Scientist: How does an antibody grip a mostly helical surface crowded with arginines and acidic side chains, with only small hydrophobic patches between them? That is the problem at this site on a type III secretion protein from Pseudomonas.

The target is: MKLSNEQQDVLQLLAWLHLQCAKPERARVLLEVLLRADPLHRGGCRAAVVVALELGDWAGAERQCLALREAGESRPALWLCLSQAQQMAGRLEQAQASYAEYQRRKARP

The starting antibody Fv is: VH: QVQLVQSGAEVKKPGASVKVSCKASGYDFTQYIINWMRQAPGQGLEWMGWILPGYGETTYADKFQGRVTFTLDTSISTAYMELSRLRSDDTAVYYCARPVIEPDDAKFYWGQGTLVTVSS VL: DVVMTQSPLSLPVTLGQPASISCRSSQSLLDGFGDNRLHWYLQKPGQSPQLLIYLASKRASGVPDRFSGSGSGTDFTLKISRVEAEDVGVYYCMQTVKSRRTFGQGTKLEIK

Predicted structure:
Amino acid sequence: MKLSNEQQDVLQLLAWLHLQCAKPERARVLLEVLLRADPLHRGGCRAAVVVALELGDWAGAERQCLALREAGESRPALWLCLSQAQQMAGRLEQAQASYAEYQRRKARP
Amino acid sequence: QVQLVQSGAEVKKPGASVKVSCKASGYDFTQYIINWMRQAPGQGLEWMGWILPGYGETTYADKFQGRVTFTLDTSISTAYMELSRLRSDDTAVYYCARPVIEPDDAKFYWGQGTLVTVSS
Amino acid sequence: DVVMTQSPLSLPVTLGQPASISCRSSQSLLDGFGDNRLHWYLQKPGQSPQLLIYLASKRASGVPDRFSGSGSGTDFTLKISRVEAEDVGVYYCMQTVKSRRTFGQGTKLEIK
Repeated sequence: MKLSNEQQDVLQLLAWLHLQCAKPERARVLLEVLLRADPLHRGGCRAAVVVALELGDWAGAERQCLALREAGESRPALWLCLSQAQQMAGRLEQAQASYAEYQRRKARP
Repeated sequence: QVQLVQSGAEVKKPGASVKVSCKASGYDFTQYIINWMRQAPGQGLEWMGWILPGYGETTYADKFQGRVTFTLDTSISTAYMELSRLRSDDTAVYYCARPVIEPDDAKFYWGQGTLVTVSS
Repeated sequence: DVVMTQSPLSLPVTLGQPASISCRSSQSLLDGFGDNRLHWYLQKPGQSPQLLIYLASKRASGVPDRFSGSGSGTDFTLKISRVEAEDVGVYYCMQTVKSRRTFGQGTKLEIK
């Protein structure tokens, strides 16, 4: 399915509004449509990480963090979220490595 | 230290399928996407898609949708690209590539390339 | 898909002279964080592509300062201030604003 840039913007906005209204399951539905069209949509991937964490979907959160990294996300928070998802999924060595990367990036001038 | 080693050259007839392997080493295979690209003789680079190891999620370029399949064997850190219903214009060198990440996802570690020749 | 159009496709240049390559995209490459997700690569004969410029204007590590990139939105330029023999090869632009990455057609740089 192809979506116009305007349709993608609308889906991202609506998903974010549902998250602000504590409706992560509705946000998930909208994000599934958006990310099927563009799996590395940065705003969509960011919202999807929040949705996955709120729903306890640790594998989903890790997946979306990896997608953000491939989309070029440079914010240290990515690595923190990745570490949290990996730890909750029982991937402790990966979680430790991600947390160390978070600390390295947080310390950048 | 990061290394991507691809399978050897193949000669195929039109209508056949080809499966190219890409064995990764020197890193956690499940943490980075694998891109597949190709380059026909005398022509430019063409992105075919990517797969996220560990989860198996794929994105294919529109041109290849329905003809290409990416798969994994995580036990041996190997990615596969299978292209079906081959035509003579599928003759190309096929590459796997992993992003370096820093400074951005623009730099890649490349496999050595696999020449696939489609001829009658 | 985002269409990337390079010009010229063939660029004969005299050693020591400047060269300029253009890349135009069918839609804006500016992401929501202020970065133009346009990258330039050089593929020397018999080699895999190597990154020259990322995010439109940032030089990759080890790339000589005679290479520079500029542009925003849909129009981008790679410049070589003084062409050397080692610069021979095919230059590509590539976008990562969308997950479906696309390359320009390539510009073959040759010494006259």

Colleague: Every structure and binding effect we discuss is computed rather than measured. Binder residues carry HC or LC, for heavy or light chain, and unprefixed residues are the target's. Numbering runs sequentially along each chain.

Scientist: Do HC W50V, HC E57Y and LC F33Y give better affinity than the starting design has?

Colleague: No, poorer predicted affinity, so the start stays. HC W50 rests on P39 and L40, HC E57 forms a salt bridge with R63, and LC F33 lies against R42 and R46. The variant has no reliable pose, but shrinking the tryptophan and removing the charge could both cost contacts.

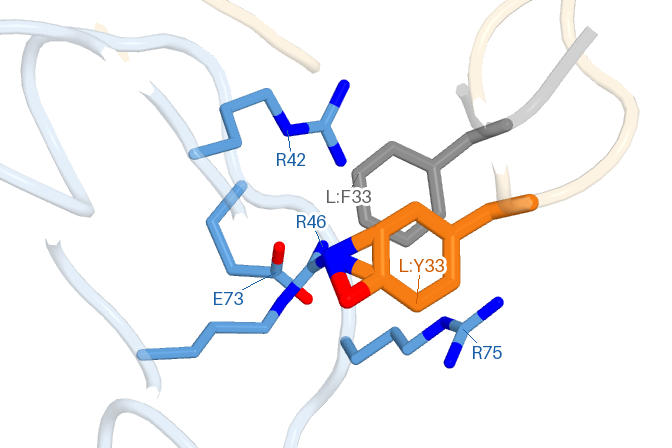
LC F33Y near target R42, R46, E73 and R75, with the old side chain gray, the new one orange and target residues blue. Only one of the repeated predictions is pictured each time, with dashes for its possible hydrogen bonds; some don't hold up in repeat predictions, and the text doesn't count them.

Scientist: Suppose LC K98Y and LC S99H are introduced. What happens to binding?

Colleague: It is predicted to weaken. LC K98 hydrogen-bonds to N5 and Q8 and pairs with D38, while LC S99 bonds to D38 through both backbone and side chain. The new contacts are uncertain, but two rings may fit poorly into that polar network.

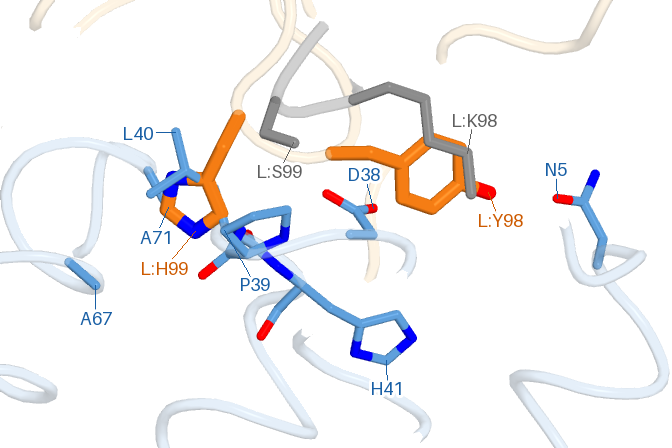
LC K98Y and LC S99H laid onto the earlier pose, near target N5, D38 and L40.

Scientist: Does the variant with HC Y55F and LC R37I hold on more tightly?

Colleague: Seemingly not; its modelled grip loosens. HC Y55 hydrogen-bonds to E62 and the A59 backbone, and LC R37 to the A71 backbone. The variant cannot be placed with confidence, but neither new side chain can make those bonds, which may outweigh removing a positive charge near R42.

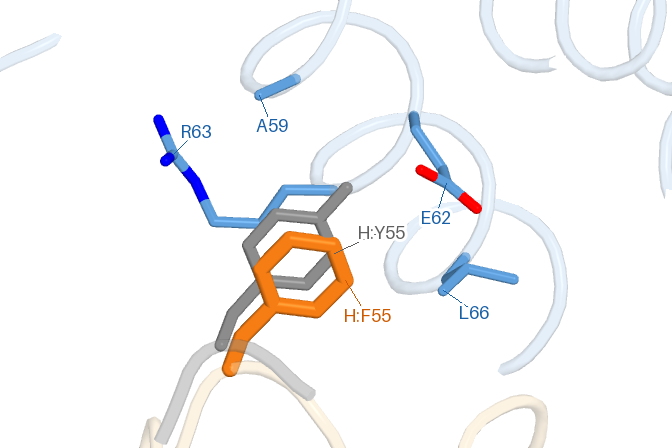
HC Y55F beside target A59, E62, R63 and L66.

Scientist: If we swap in HC I33A and HC E102D, does the binder hold on any differently?

Colleague: Yes, it is predicted to hold on better, and this becomes the running best. HC A33 still touches E70 and adds a backbone hydrogen bond to it, while the shorter HC D102 keeps the salt bridge to R108. Elsewhere, LC D35 pairs with R42, LC F33 reaches G43, and HC D105 meets G72. Smaller side chains may let the surfaces settle together, though neither replacement can be credited alone.

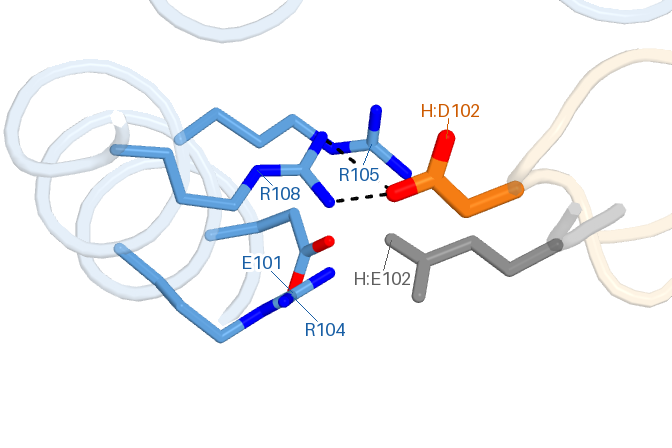
HC E102D near target E101, R104, R105 and R108.

Scientist: If HC P53Q, HC D102G and HC D105E go in, is the complex more or less stable?

Colleague: Less stable, by prediction. HC P53 only grazes L66, HC D102 pairs with R108, and HC D105 sits against G72. Glycine cannot keep that salt bridge, a plausible cost, but the variant's geometry is unresolved.

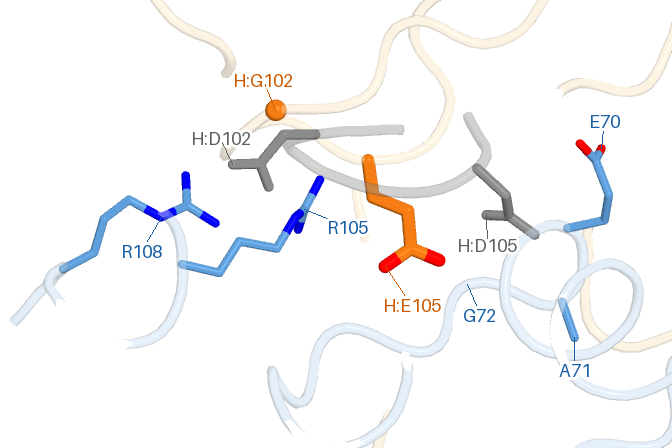
HC D102G and HC D105E laid onto the earlier pose, near target G72, R105 and R108.

Scientist: Do HC K107D and LC F33Y give better affinity than the running best has?

Colleague: No, poorer computed affinity. HC position 107 makes no lasting contact either way. LC Y33 keeps R42, hydrogen-bonds to R46 and E73, and touches R75, but leaves G43. Meanwhile LC D35 loses R42, HC D105 loses G72, and LC K98 loses Q8. The new bonds seem to come at the expense of the wider fit.

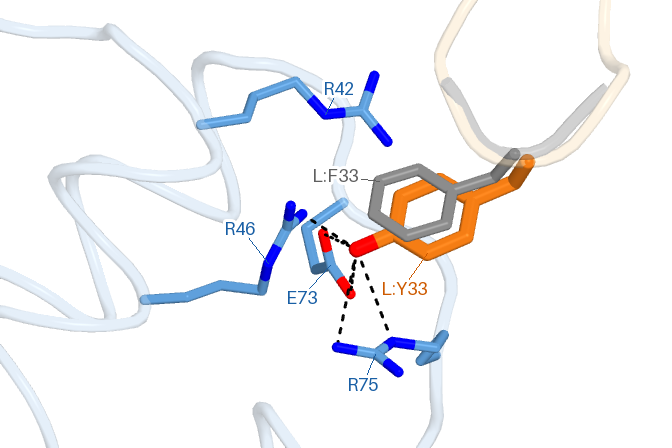
LC F33Y near target R42, R46, E73 and R75, with the old binder laid onto the new pose.

Scientist: Suppose the next step introduces HC Q31K, HC E57V and HC I101T. What happens to binding?

Colleague: It is expected to weaken greatly. The HC Q31 backbone and HC I101 both engage R69, and HC E57 pairs with R63. No dependable pose emerges, but adding a positive charge and removing a negative one near these arginines looks unfavorable.

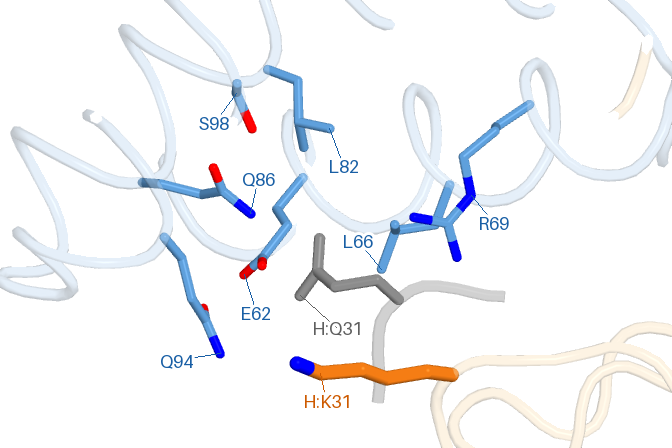
HC Q31K near target L66, R69, Q86 and Q94.

Scientist: Does the variant with HC Q31E and HC A33I hold on more tightly?

Colleague: Seemingly not; its predicted grip loosens sharply. In the running best, HC Q31 and HC A33 use their backbones to bond to R69 and E70, respectively. New side chains could in principle keep such bonds, and the variant's placement is uncertain, so the contacts don't explain the loss.

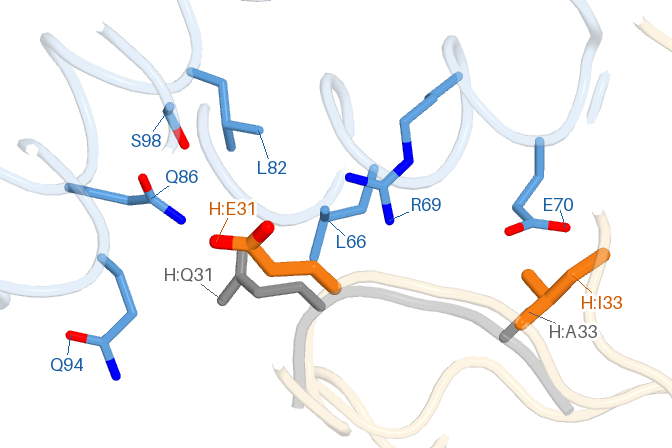
HC Q31E and HC A33I laid onto the earlier pose, near target L66, R69 and E70.

Scientist: If we swap in HC A33I, HC L52W and LC F33Y, does it hold on any differently?

Colleague: Yes, far better in the model, and all three are carried forward. Where HC L52 touches only L66, HC W52 spreads across R63, L66 and A67. HC I33 keeps E70 and adds L40, while LC Y33 retains R42, G43 and R46. HC Q31 also gains L66, HC W50 gains P39, and the HC I101 backbone bonds to R105. Fuller coverage of the hydrophobic patches probably helps. The tryptophan is the tempting explanation, since its companions also appear in losing steps, but nothing isolates it.

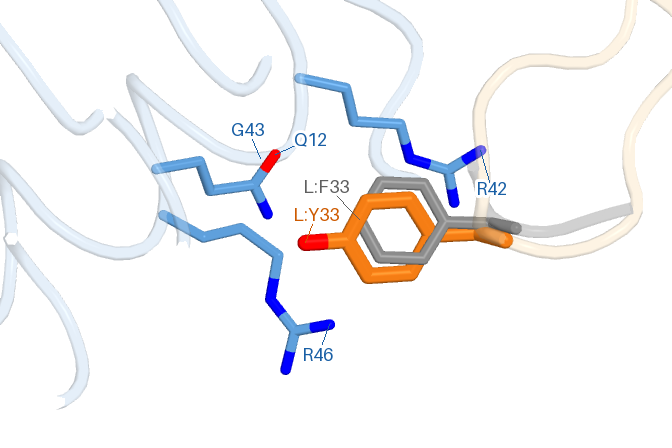
LC F33Y beside target Q12, R42, G43 and R46.

Scientist: If HC P99F and HC K107D go in, is the complex more or less stable?

Colleague: More stable, as computed, making this the running best. HC position 99 only brushes E70 before and after, and HC position 107 still has no steady partner. Elsewhere, HC Y32 gains a hydrogen bond to R69, and HC Y55 gains L66 and a bond to the R63 backbone. However, HC I33 loses its bond to E70, and HC I101 loses R69 and R105. Direct contacts don't explain the gain; a reshaped loop or a more negative charge might.

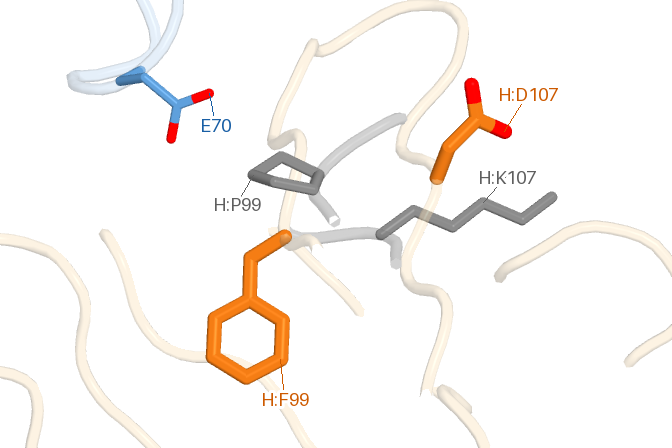
HC P99F and HC K107D, shown with target E70.

Scientist: Do HC D28N, HC Q31W and LC R37H give better affinity?

Colleague: No, about equal predicted affinity, so the running best stands. HC position 28 skims Q94 either way. HC W31 keeps L66 and adds Q94 but drops the backbone bond to R69. LC H37 eases the like-charge pairing with R42 but makes only faint contact with G72. These trades may cancel.

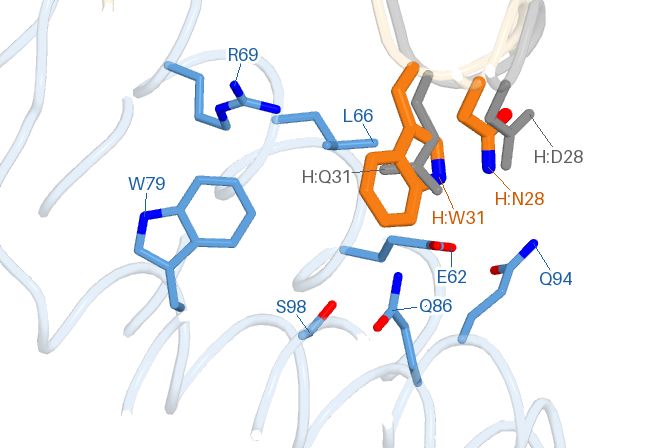
HC Q31W and HC D28N near target L66, R69 and Q94.

Scientist: Suppose HC Q31W is introduced with LC R101H. What happens to binding?

Colleague: The prediction is that it weakens. HC W31 keeps L66 and the R69 bond and adds Q86 and Q94. LC H101 loses the arginine's light touch on L40 and E70, and HC Y55 loses its bond to R63. The positive charge near E70 may matter more than its sparse contacts suggest.

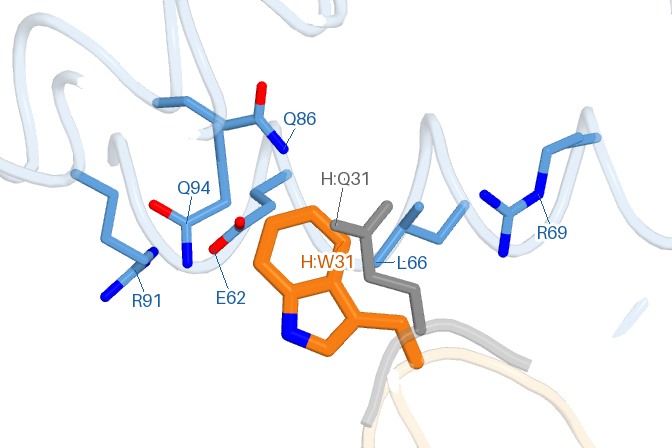
HC Q31W among target L66, R69, Q86 and Q94.

Scientist: Does the variant with HC Y55E and LC R37T hold on more tightly?

Colleague: Seemingly not; its modelled grip is far looser. HC E55 makes a salt bridge to R63, but gives up the tyrosine's bond to that residue's backbone and its packing against R63 and L66. LC T37 loses G72, and HC Y32 loses its bond to R69. An added charge pair apparently cannot make up for all that.

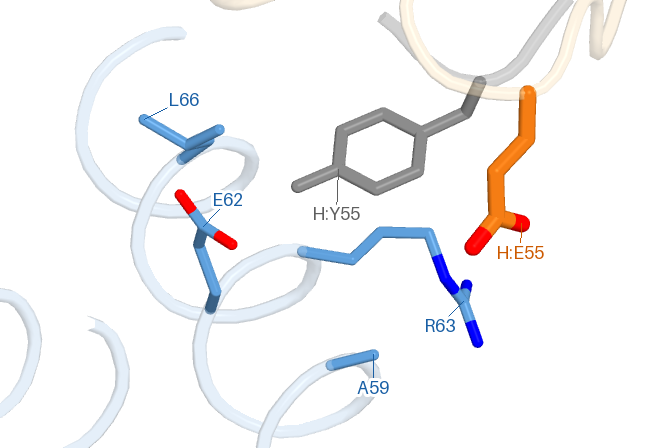
HC Y55E beside target A59, E62, R63 and L66.

Scientist: If we swap in HC W50Y and LC R37L, does it hold on any differently?

Colleague: Yes, it is predicted to lose some hold. The smaller HC Y50 keeps L40 but loses P39. LC L37 lies against R42 without repulsion but leaves G72, while LC Y33 loses R42 and HC Y55 loses L66. Reduced aromatic coverage is a plausible cause.

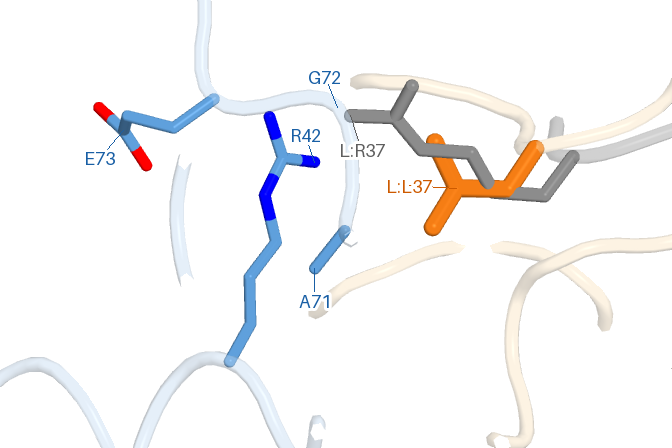
LC R37L near target R42, A71, G72 and E73.

Scientist: If HC Y32F and HC D102Y go in, is the complex more or less stable?

Colleague: Less stable in the model, so neither is kept. HC F32 still lies against R69 but lacks the hydroxyl that bonds to it. HC Y102 touches W79, giving up the aspartate's salt bridge, which by now is with R105. HC Y55 also loses its bond to R63. Packing seems a poor substitute for these polar links.

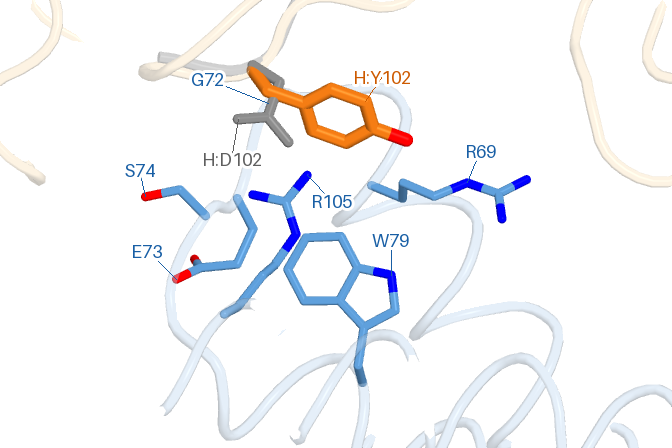
HC D102Y near target R69, W79 and R105.

Scientist: Which design is best overall?

Colleague: It carries HC L52W, HC P99F, HC E102D, HC K107D and LC F33Y, with HC I33 restored. Its interface is confidently modelled, and it is predicted to bind far better than the start.

Its sequence is: VH: QVQLVQSGAEVKKPGASVKVSCKASGYDFTQYIINWMRQAPGQGLEWMGWIWPGYGETTYADKFQGRVTFTLDTSISTAYMELSRLRSDDTAVYYCARFVIDPDDADFYWGQGTLVTVSS VL: DVVMTQSPLSLPVTLGQPASISCRSSQSLLDGYGDNRLHWYLQKPGQSPQLLIYLASKRASGVPDRFSGSGSGTDFTLKISRVEAEDVGVYYCMQTVKSRRTFGQGTKLEIK

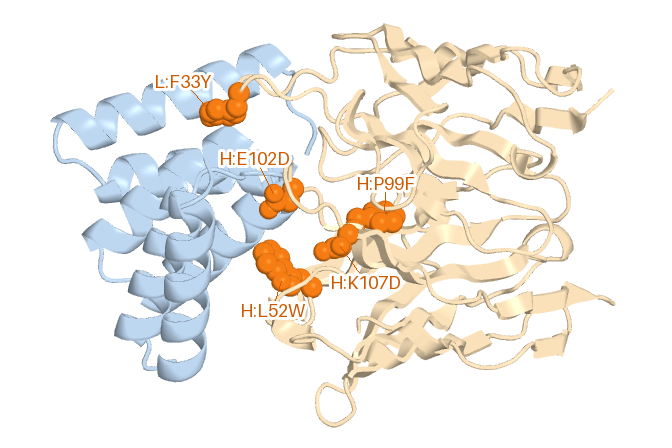
The final complex, with the target pale blue, the binder pale orange and side chains that differ from the start as orange spheres.

Scientist: So what does this target want from a binder?

Colleague: The predictions favor broad aromatic and hydrophobic coverage: HC W52 and HC Y55 over R63 and L66, HC W50 over P39 and L40, HC I33 against L40 and E70, and LC Y33 along R42, G43 and R46. Around those, they favor acids facing arginines: HC E57 with R63, HC D102 with R105, HC D104 with R108, and LC D31 and LC D35 with R42. Hydrogen bonds complete the fit, from HC Y32 to R69, LC K98 to N5 and Q8, and LC S99 to D38.

They disfavor combinations that shrink the central aromatics, strip bonding hydroxyls, remove paired acids, or put rings at LC positions 98 and 99. No step that replaces LC R37 improves predicted binding, despite its closeness to R42. Since the replacements all come in groups, each single-position preference remains an inference.